The target is the mannose-6-phosphate isomerase type II C-terminal domain-containing protein from the Parcubacteria group.

Target sequence: MEEFYSKDILIGIKVSSFSSGTHPITNSSESIQIITLKQPVGTEVKIHGHRPENRVTTTLQECLIVKKGKIKIELYGQDKKHVTDIIINAGEFFILLNGIWAVHFLEDSEVVEVKNGPYKDDKISIEL

Starting nanobody, numbered sequentially along the chain: QVQLVETGGGLVQAGGSLRLSCVASGGTFSNYRMGWFRQAPGKERDFVAGISAVDGNAYYQDSVKGRFTISRDNAKNTVYLQMNSLKPEDTAVYYCKATNRFPSPSYPEGEVWGRGTLVTVSS

Here is the predicted structure of the unmutated complex.
Amino acid sequence: MEEFYSKDILIGIKVSSFSSGTHPITNSSESIQIITLKQPVGTEVKIHGHRPENRVTTTLQECLIVKKGKIKIELYGQDKKHVTDIIINAGEFFILLNGIWAVHFLEDSEVVEVKNGPYKDDKISIEL
Amino acid sequence: QVQLVETGGGLVQAGGSLRLSCVASGGTFSNYRMGWFRQAPGKERDFVAGISAVDGNAYYQDSVKGRFTISRDNAKNTVYLQMNSLKPEDTAVYYCKATNRFPSPSYPEGEVWGRGTLVTVSS
């Protein structure tokens, strides 16, 4: 996986391939919890549930999973400085933890967007 | 907890070079994102350079890019800062920072700082 920083701040993560086993990708303190699983056939996750917990988050974080096609992400720090452009191909995903971004569809694409909830009308336009 | 010790600071003339070292003890060094910060007299501590625990990519403050190089040697539990083309404005105490990217019960989430090493660049 690749990590992207604005100064001392981790702002994004690209995942192209999975390591064998179960791997937390985001720190336990992040609003979005992303874990990869790469397990052999016959592996069982036994029947279980989760107790209700009070969960409070303020920072919106997003994960883009490219099912089909290709996208380009323009990635900026919160200081509005360009960090890099990132290509996400089918079978890859990108996590926005902290920063500003634009998304370009380079092909006809199918993308899943996951973010912490509940939904709020919180999008703002950024002038660079 | 991980402990950090910086070495390699000193007095150098403008245009000169220095190499700082930061040796970590304790923990699993390869799990730590490493960075260098500096604090000039009367100023706040400022970011200089960092290196990812995961992909080894380096990132820099604009004012040092092209002059400074961060690197790590996981076998020696050491991070380096090669400082070239030094300027008087680079005069500061330089601090090593370690951030645990993959915490465990024995080594929890958090940041650890070294004691710092003084770099003085004379004109």

Every structure and binding effect here is computed, and none is measured.

## Asp55Lys

We begin with Asp55Lys in the binder's CDR2, where the aspartate hydrogen-bonds to the backbone of target Glu3. Per the model, this probably impairs recognition. Lysine only grazes target Met1, and binder Ser52 loses its bond to Glu3. This loop arrangement seems to need the aspartate's hydrogen bond, so we keep the start as the incumbent.

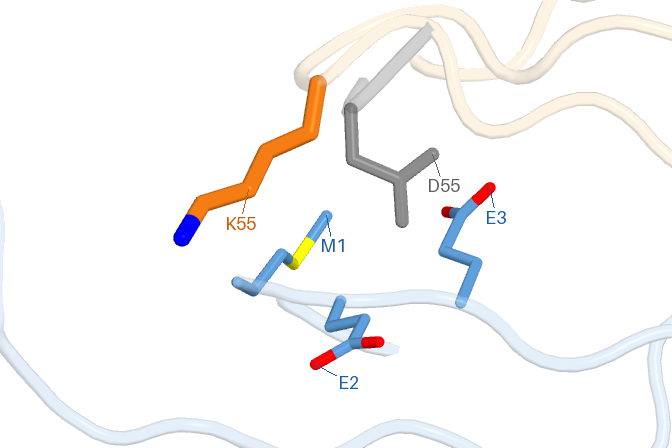
Asp55Lys beside target Met1, Glu2 and Glu3, with the old side chain gray, the new one orange and target residues blue. Here and below, any dashes link polar atoms that lie close in one sampled model; the text counts only contacts that most of the models share.

## Tyr59Leu/Lys97Tyr/Phe102Ile

In CDR2, Tyr59 rests on target Tyr5 and Lys7. In CDR3, Lys97 forms a salt bridge with target Asp8, and Phe102 brushes target Met1 and Pro24. Following Tyr59Leu/Lys97Tyr/Phe102Ile, predicted binding falls sharply, and no reliable pose emerges. Losing the charge beside Asp8 is one plausible cause among three simultaneous changes.

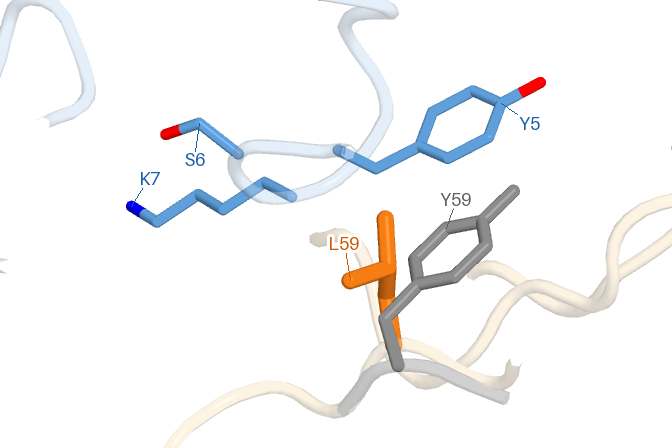
Tyr59Leu, overlaid on the earlier pose, with target Tyr5, Ser6 and Lys7.

## Ser52Leu/Ala53His/Lys97Arg

Binder Ser52 hydrogen-bonds to target Glu3, Ala53 grazes it, and Lys97 pairs with target Asp8. Compared with the incumbent, the Ser52Leu/Ala53His/Lys97Arg mutant shows a predicted loss of affinity. Arginine keeps the salt bridge, histidine finds no steady partner, and leucine leans on target Tyr5 but cannot replace serine's hydrogen bond. Binder Arg33 also loses some contact with Asp8, so weaker polar anchoring may be responsible.

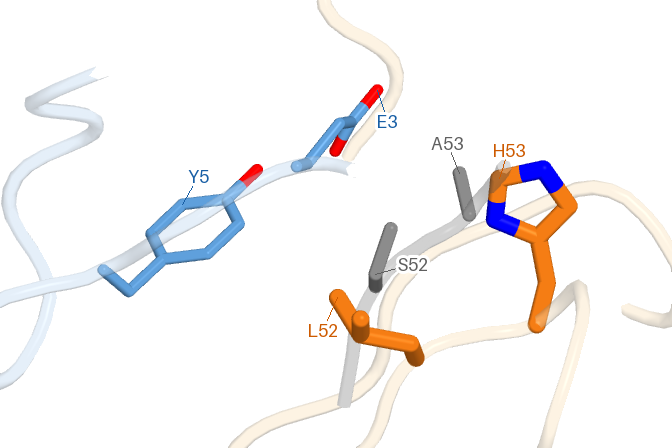
Ser52Leu and Ala53His with target Glu3 and Tyr5.

## Ser52Asn/Val54Asn

Ser52Asn/Val54Asn replaces that same serine and a CDR2 valine lying against target Met1 and Glu3. The model suggests that this probably enhances recognition, and we have a new incumbent. Asn52 bonds to the Glu3 backbone and packs against target Tyr5, while Asn54 bonds to Glu3. Amides both donate and accept hydrogen bonds, which may suit this exposed strand, though we cannot divide the credit.

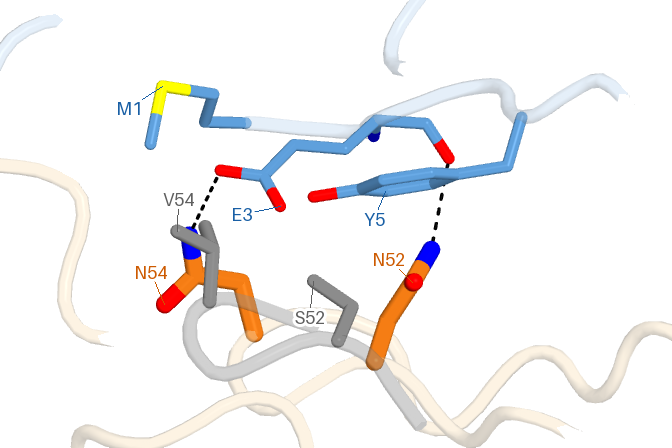
Ser52Asn and Val54Asn with target Met1, Glu3 and Tyr5.

## Tyr59Pro

Binder Tyr59 now bonds to the backbone of target Glu3 and Tyr5 and packs against Phe4 and Tyr5. After Tyr59Pro, predicted binding is greatly enhanced, and we carry it forward. Proline sits against target Tyr5 and Lys7, but notice its neighbors. Binder Asp55 now pairs backbone to backbone with target Met1 and Glu3, and binder Asn57 does so with Glu3. The compact, rigid ring apparently lets CDR2 lie along the target's strand.

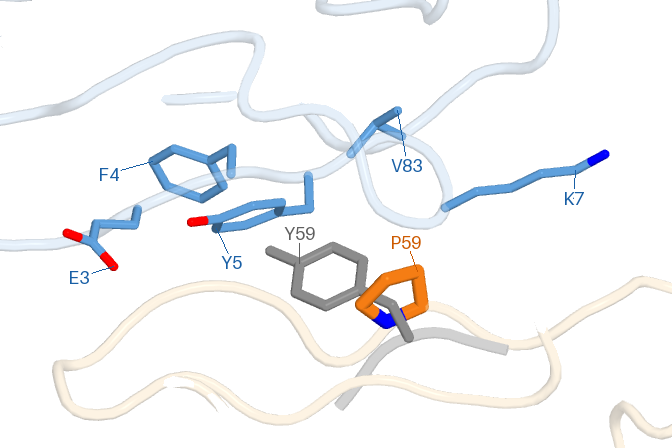
Tyr59Pro with target Glu3, Phe4, Tyr5, Lys7 and Val83.

## Asn54Gln/Pro59Ala

Binder Asn54 now rests on target Met1, and Pro59 on target Tyr5 and Lys7. Against the incumbent, the binder carrying Asn54Gln/Pro59Ala loses predicted affinity. Both replacements make only glancing contact, and the backbone pairing through binder residues 55 and 57 disappears. Proline's ring may hold that arrangement, although the longer glutamine could also disturb it.

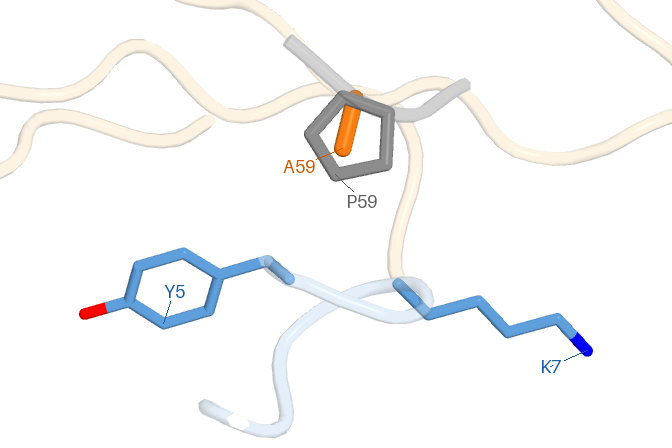
Pro59Ala with target Tyr5 and Lys7.

## Tyr107Ser

Tyr107Ser changes a CDR3 residue with no steady target contact. Per the model, it probably leaves recognition intact. Serine finds no partner either, so this position seems to lie outside the interface. The incumbent stays.

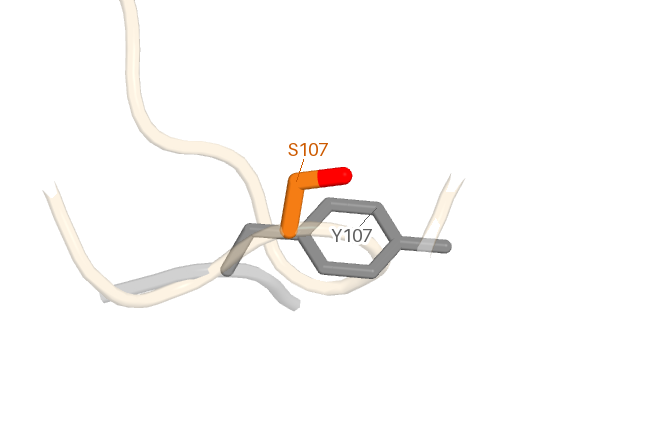
Tyr107Ser, with no target residue near enough to draw.

## Gly56Leu

Binder Gly56, in CDR2, skims target Glu2, Glu3 and Phe4. Following Gly56Leu, predicted binding is severely reduced. Leucine makes no lasting contact, and binder Asp55 loses its backbone bonds to target Met1 and Glu3. The loop probably needs glycine's small size or unusual backbone freedom to approach the strand.

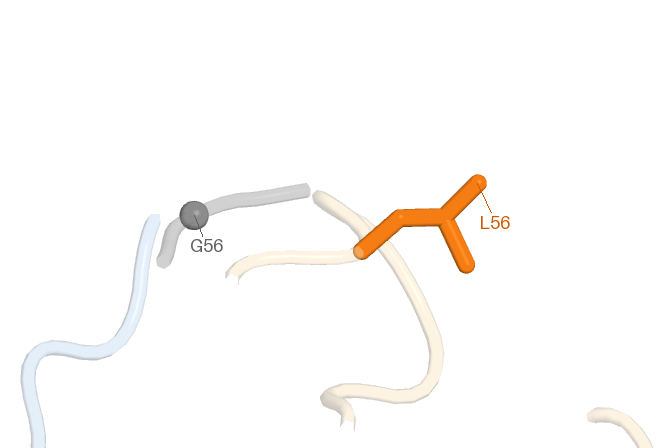
Gly56Leu, with the old binder overlaid on the new pose and no target residue near enough to draw.

## Asp55Lys/Ser104Asp

Binder Asp55 now pairs its backbone with target Met1 and Glu3 and packs against Glu2, while Ser104 in CDR3 has no steady partner. Relative to the incumbent, the Asp55Lys/Ser104Asp mutant shows essentially no change in predicted affinity, and is not kept. Lysine preserves those contacts, and Asp104 stays uninvolved. Why is lysine tolerated this time? Presumably position 55 now bonds through its main chain, which survives a charge reversal.

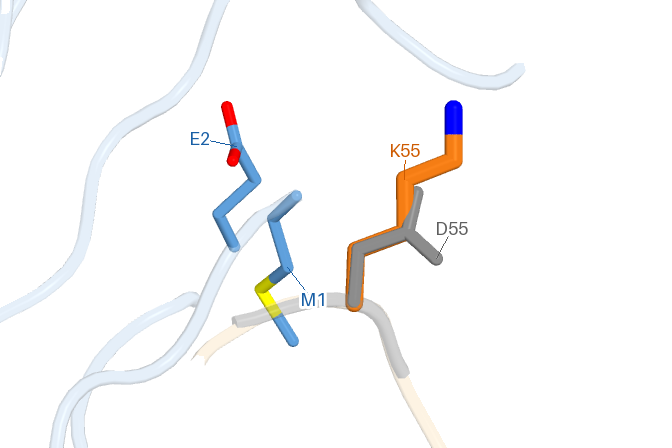
Asp55Lys with target Met1 and Glu2.

## Asp55Lys/Phe102Leu/Tyr107Ser

Asp55Lys/Phe102Leu/Tyr107Ser changes the backbone-paired aspartate, the uninvolved tyrosine, and a CDR3 phenylalanine now spread across target Pro24, Ile25, Thr26 and Asn27. By the model's account, this probably enhances recognition, and all three mutations enter the incumbent. Lys55 keeps the pairing, Ser107 stays clear, Leu102 packs against Ile25 alone, and binder Glu109 gains a hydrogen bond to Asn27. A smaller side chain may help CDR3 settle, but Phe102Leu is never tested alone, so the gain belongs to the combination.

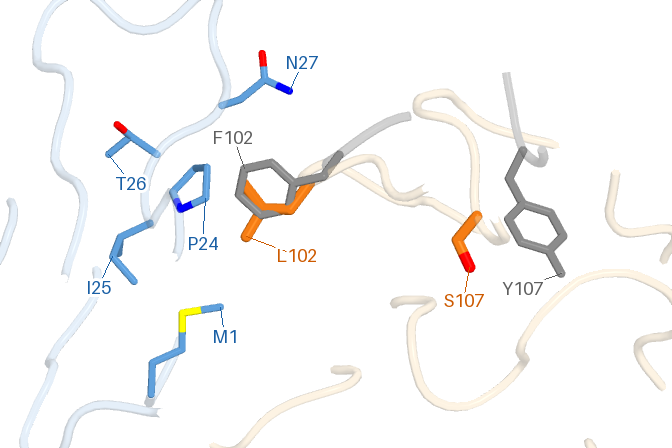
Phe102Leu and Tyr107Ser with target Met1 and Pro24 through Asn27.

## Arg33Tyr/Gly56Tyr/Glu109Gln

Arg33, in CDR1, packs against target Tyr5, bonds to the Lys7 backbone and forms a salt bridge with Asp8. Binder Gly56 skims the target's strand, and Glu109 bonds to target Asn27. With Arg33Tyr/Gly56Tyr/Glu109Gln, predicted binding drops steeply. Tyr33 retains packing and the backbone bond but lacks the charge. Tyr56 meets target Glu2, binder Lys55 loses its pairing with target Glu3, and Gln109 loses Asn27. Any of these losses could contribute.

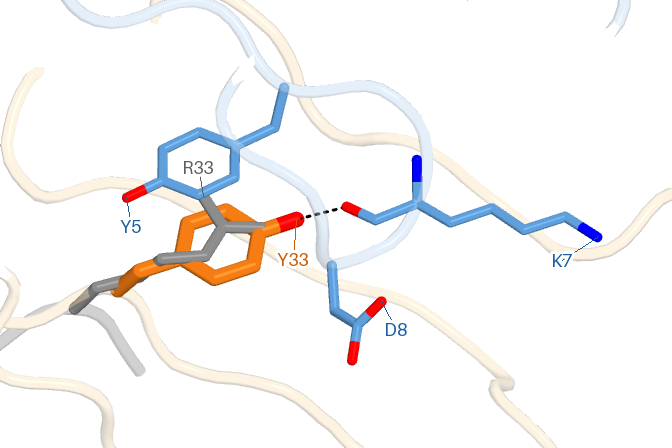
Arg33Tyr with target Tyr5, Lys7 and Asp8.

## Arg33Tyr/Asn52Tyr/Asn57Tyr

Binder Arg33 holds target Asp8, while Asn52 and Asn57 both bond to the target's Glu3 backbone and lie against Tyr5. Compared with the incumbent, the Arg33Tyr/Asn52Tyr/Asn57Tyr mutant suffers a large predicted loss of affinity. No dependable pose is found. Three aromatic rings may crowd the strand, and a salt bridge partner is gone too.

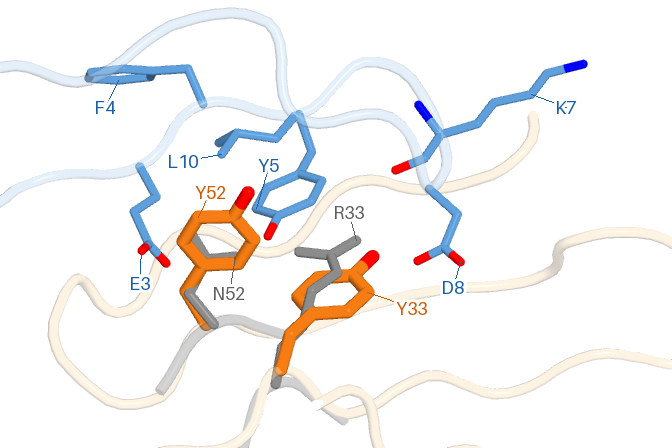
Arg33Tyr and Asn52Tyr, overlaid on the earlier pose, near target Glu3, Tyr5, Lys7 and Asp8.

## Asn54Ile/Gly56Asp/Arg101Ala

Binder Asn54 touches target Met1, and Gly56 skims the strand. Arg101, in CDR3, forms a salt bridge with target Glu3, packs against Leu10, and hydrogen-bonds to Ile25 and Asn27. Per the model, Asn54Ile/Gly56Asp/Arg101Ala probably impairs recognition severely. The complex cannot be placed with confidence. Alanine cannot span arginine's partners, and aspartate puts negative charge near two target glutamates, but neither explanation is isolated.

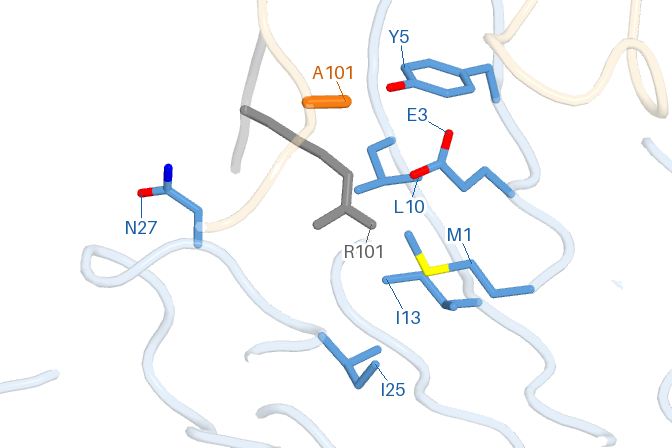
Arg101Ala, overlaid on the earlier pose, near target Glu3, Leu10, Ile25 and Asn27.

## Arg33Ile

Arg33Ile changes only the binder arginine contacting target Tyr5, Lys7 and Asp8. Following this mutation, predicted binding is drastically reduced, with no trustworthy pose. Isoleucine offers neither charge nor side-chain hydrogen bonds. Together with both Tyr33 mutants, this suggests that the site needs arginine's reach and positive charge.

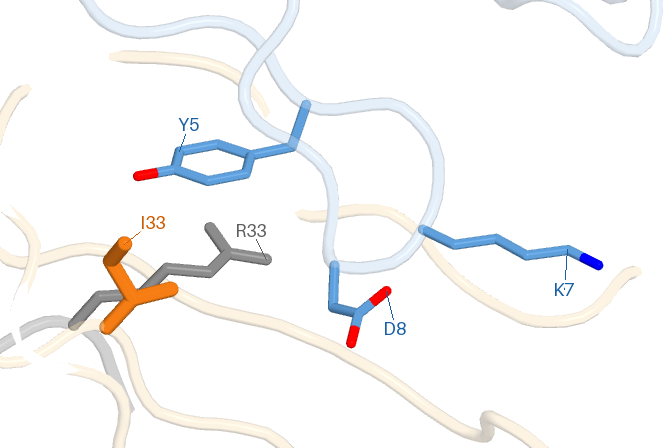
Arg33Ile with target Tyr5, Lys7 and Asp8.

## Asn52Thr/Leu102Val

Binder Asn52 bonds to the backbone of target Glu3 and packs against Tyr5, while Leu102 rests on target Ile25. Against the incumbent, the Asn52Thr/Leu102Val mutant shows a large predicted loss of affinity. Threonine still bonds to Glu3 but gives up asparagine's particular contacts, and valine merely brushes target Pro24. Both shorter, beta-branched side chains may lack the necessary reach.

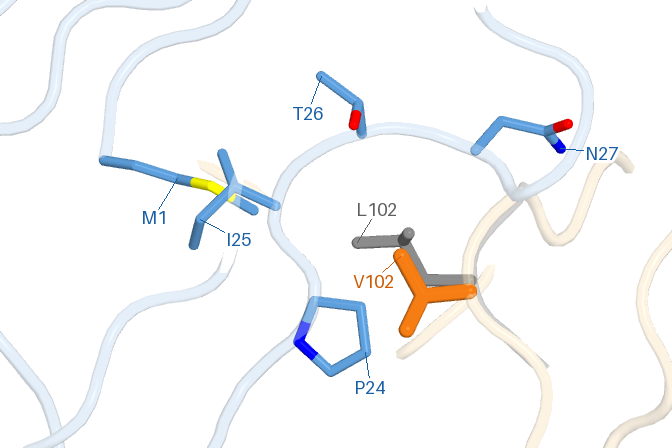
Leu102Val with target Met1 and Pro24 through Asn27.

## What the target wants

The best design carries Ser52Asn/Val54Asn/Asp55Lys/Tyr59Pro/Phe102Leu/Tyr107Ser. It has a confidently modelled interface and far better predicted binding than the start.

Final sequence: QVQLVETGGGLVQAGGSLRLSCVASGGTFSNYRMGWFRQAPGKERDFVAGINANKGNAPYQDSVKGRFTISRDNAKNTVYLQMNSLKPEDTAVYYCKATNRLPSPSSPEGEVWGRGTLVTVSS

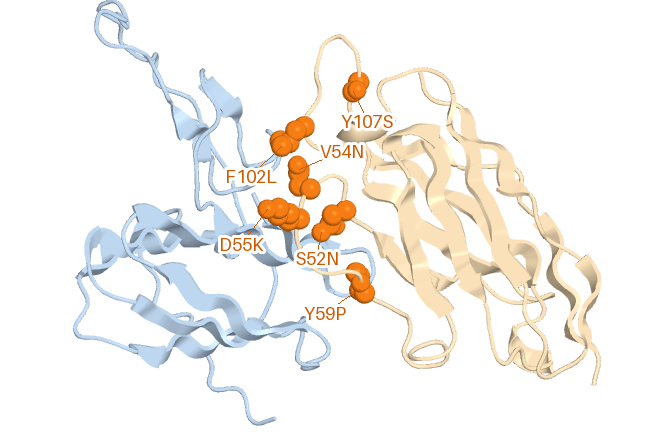
The final complex, with the target pale blue, the binder pale orange and the changed side chains as orange spheres.

The predictions favor a CDR2 that pairs its backbone with the target's N-terminal stretch through positions 55 and 57. That arrangement goes with asparagines at 52, 54 and 57, glycine at 56 and proline at 59. Once it forms, position 55 accepts aspartate or lysine.

They also favor positive side chains facing the target's acids: binder Arg33 and Lys97 at Asp8, and Arg101 at Glu3. Binder Leu102 and Glu109 meet the target's Ile25 and Asn27. In the framework, untested here, Phe37 and Phe47 cover target Asp8, and Asp62 pairs with target Lys81. Binder positions 104 and 107 appear permissive.

On these predictions, we should avoid removing those positive charges, replacing Gly56, or putting bulky hydrophobic side chains where CDR2 hydrogen-bonds to the target's strand.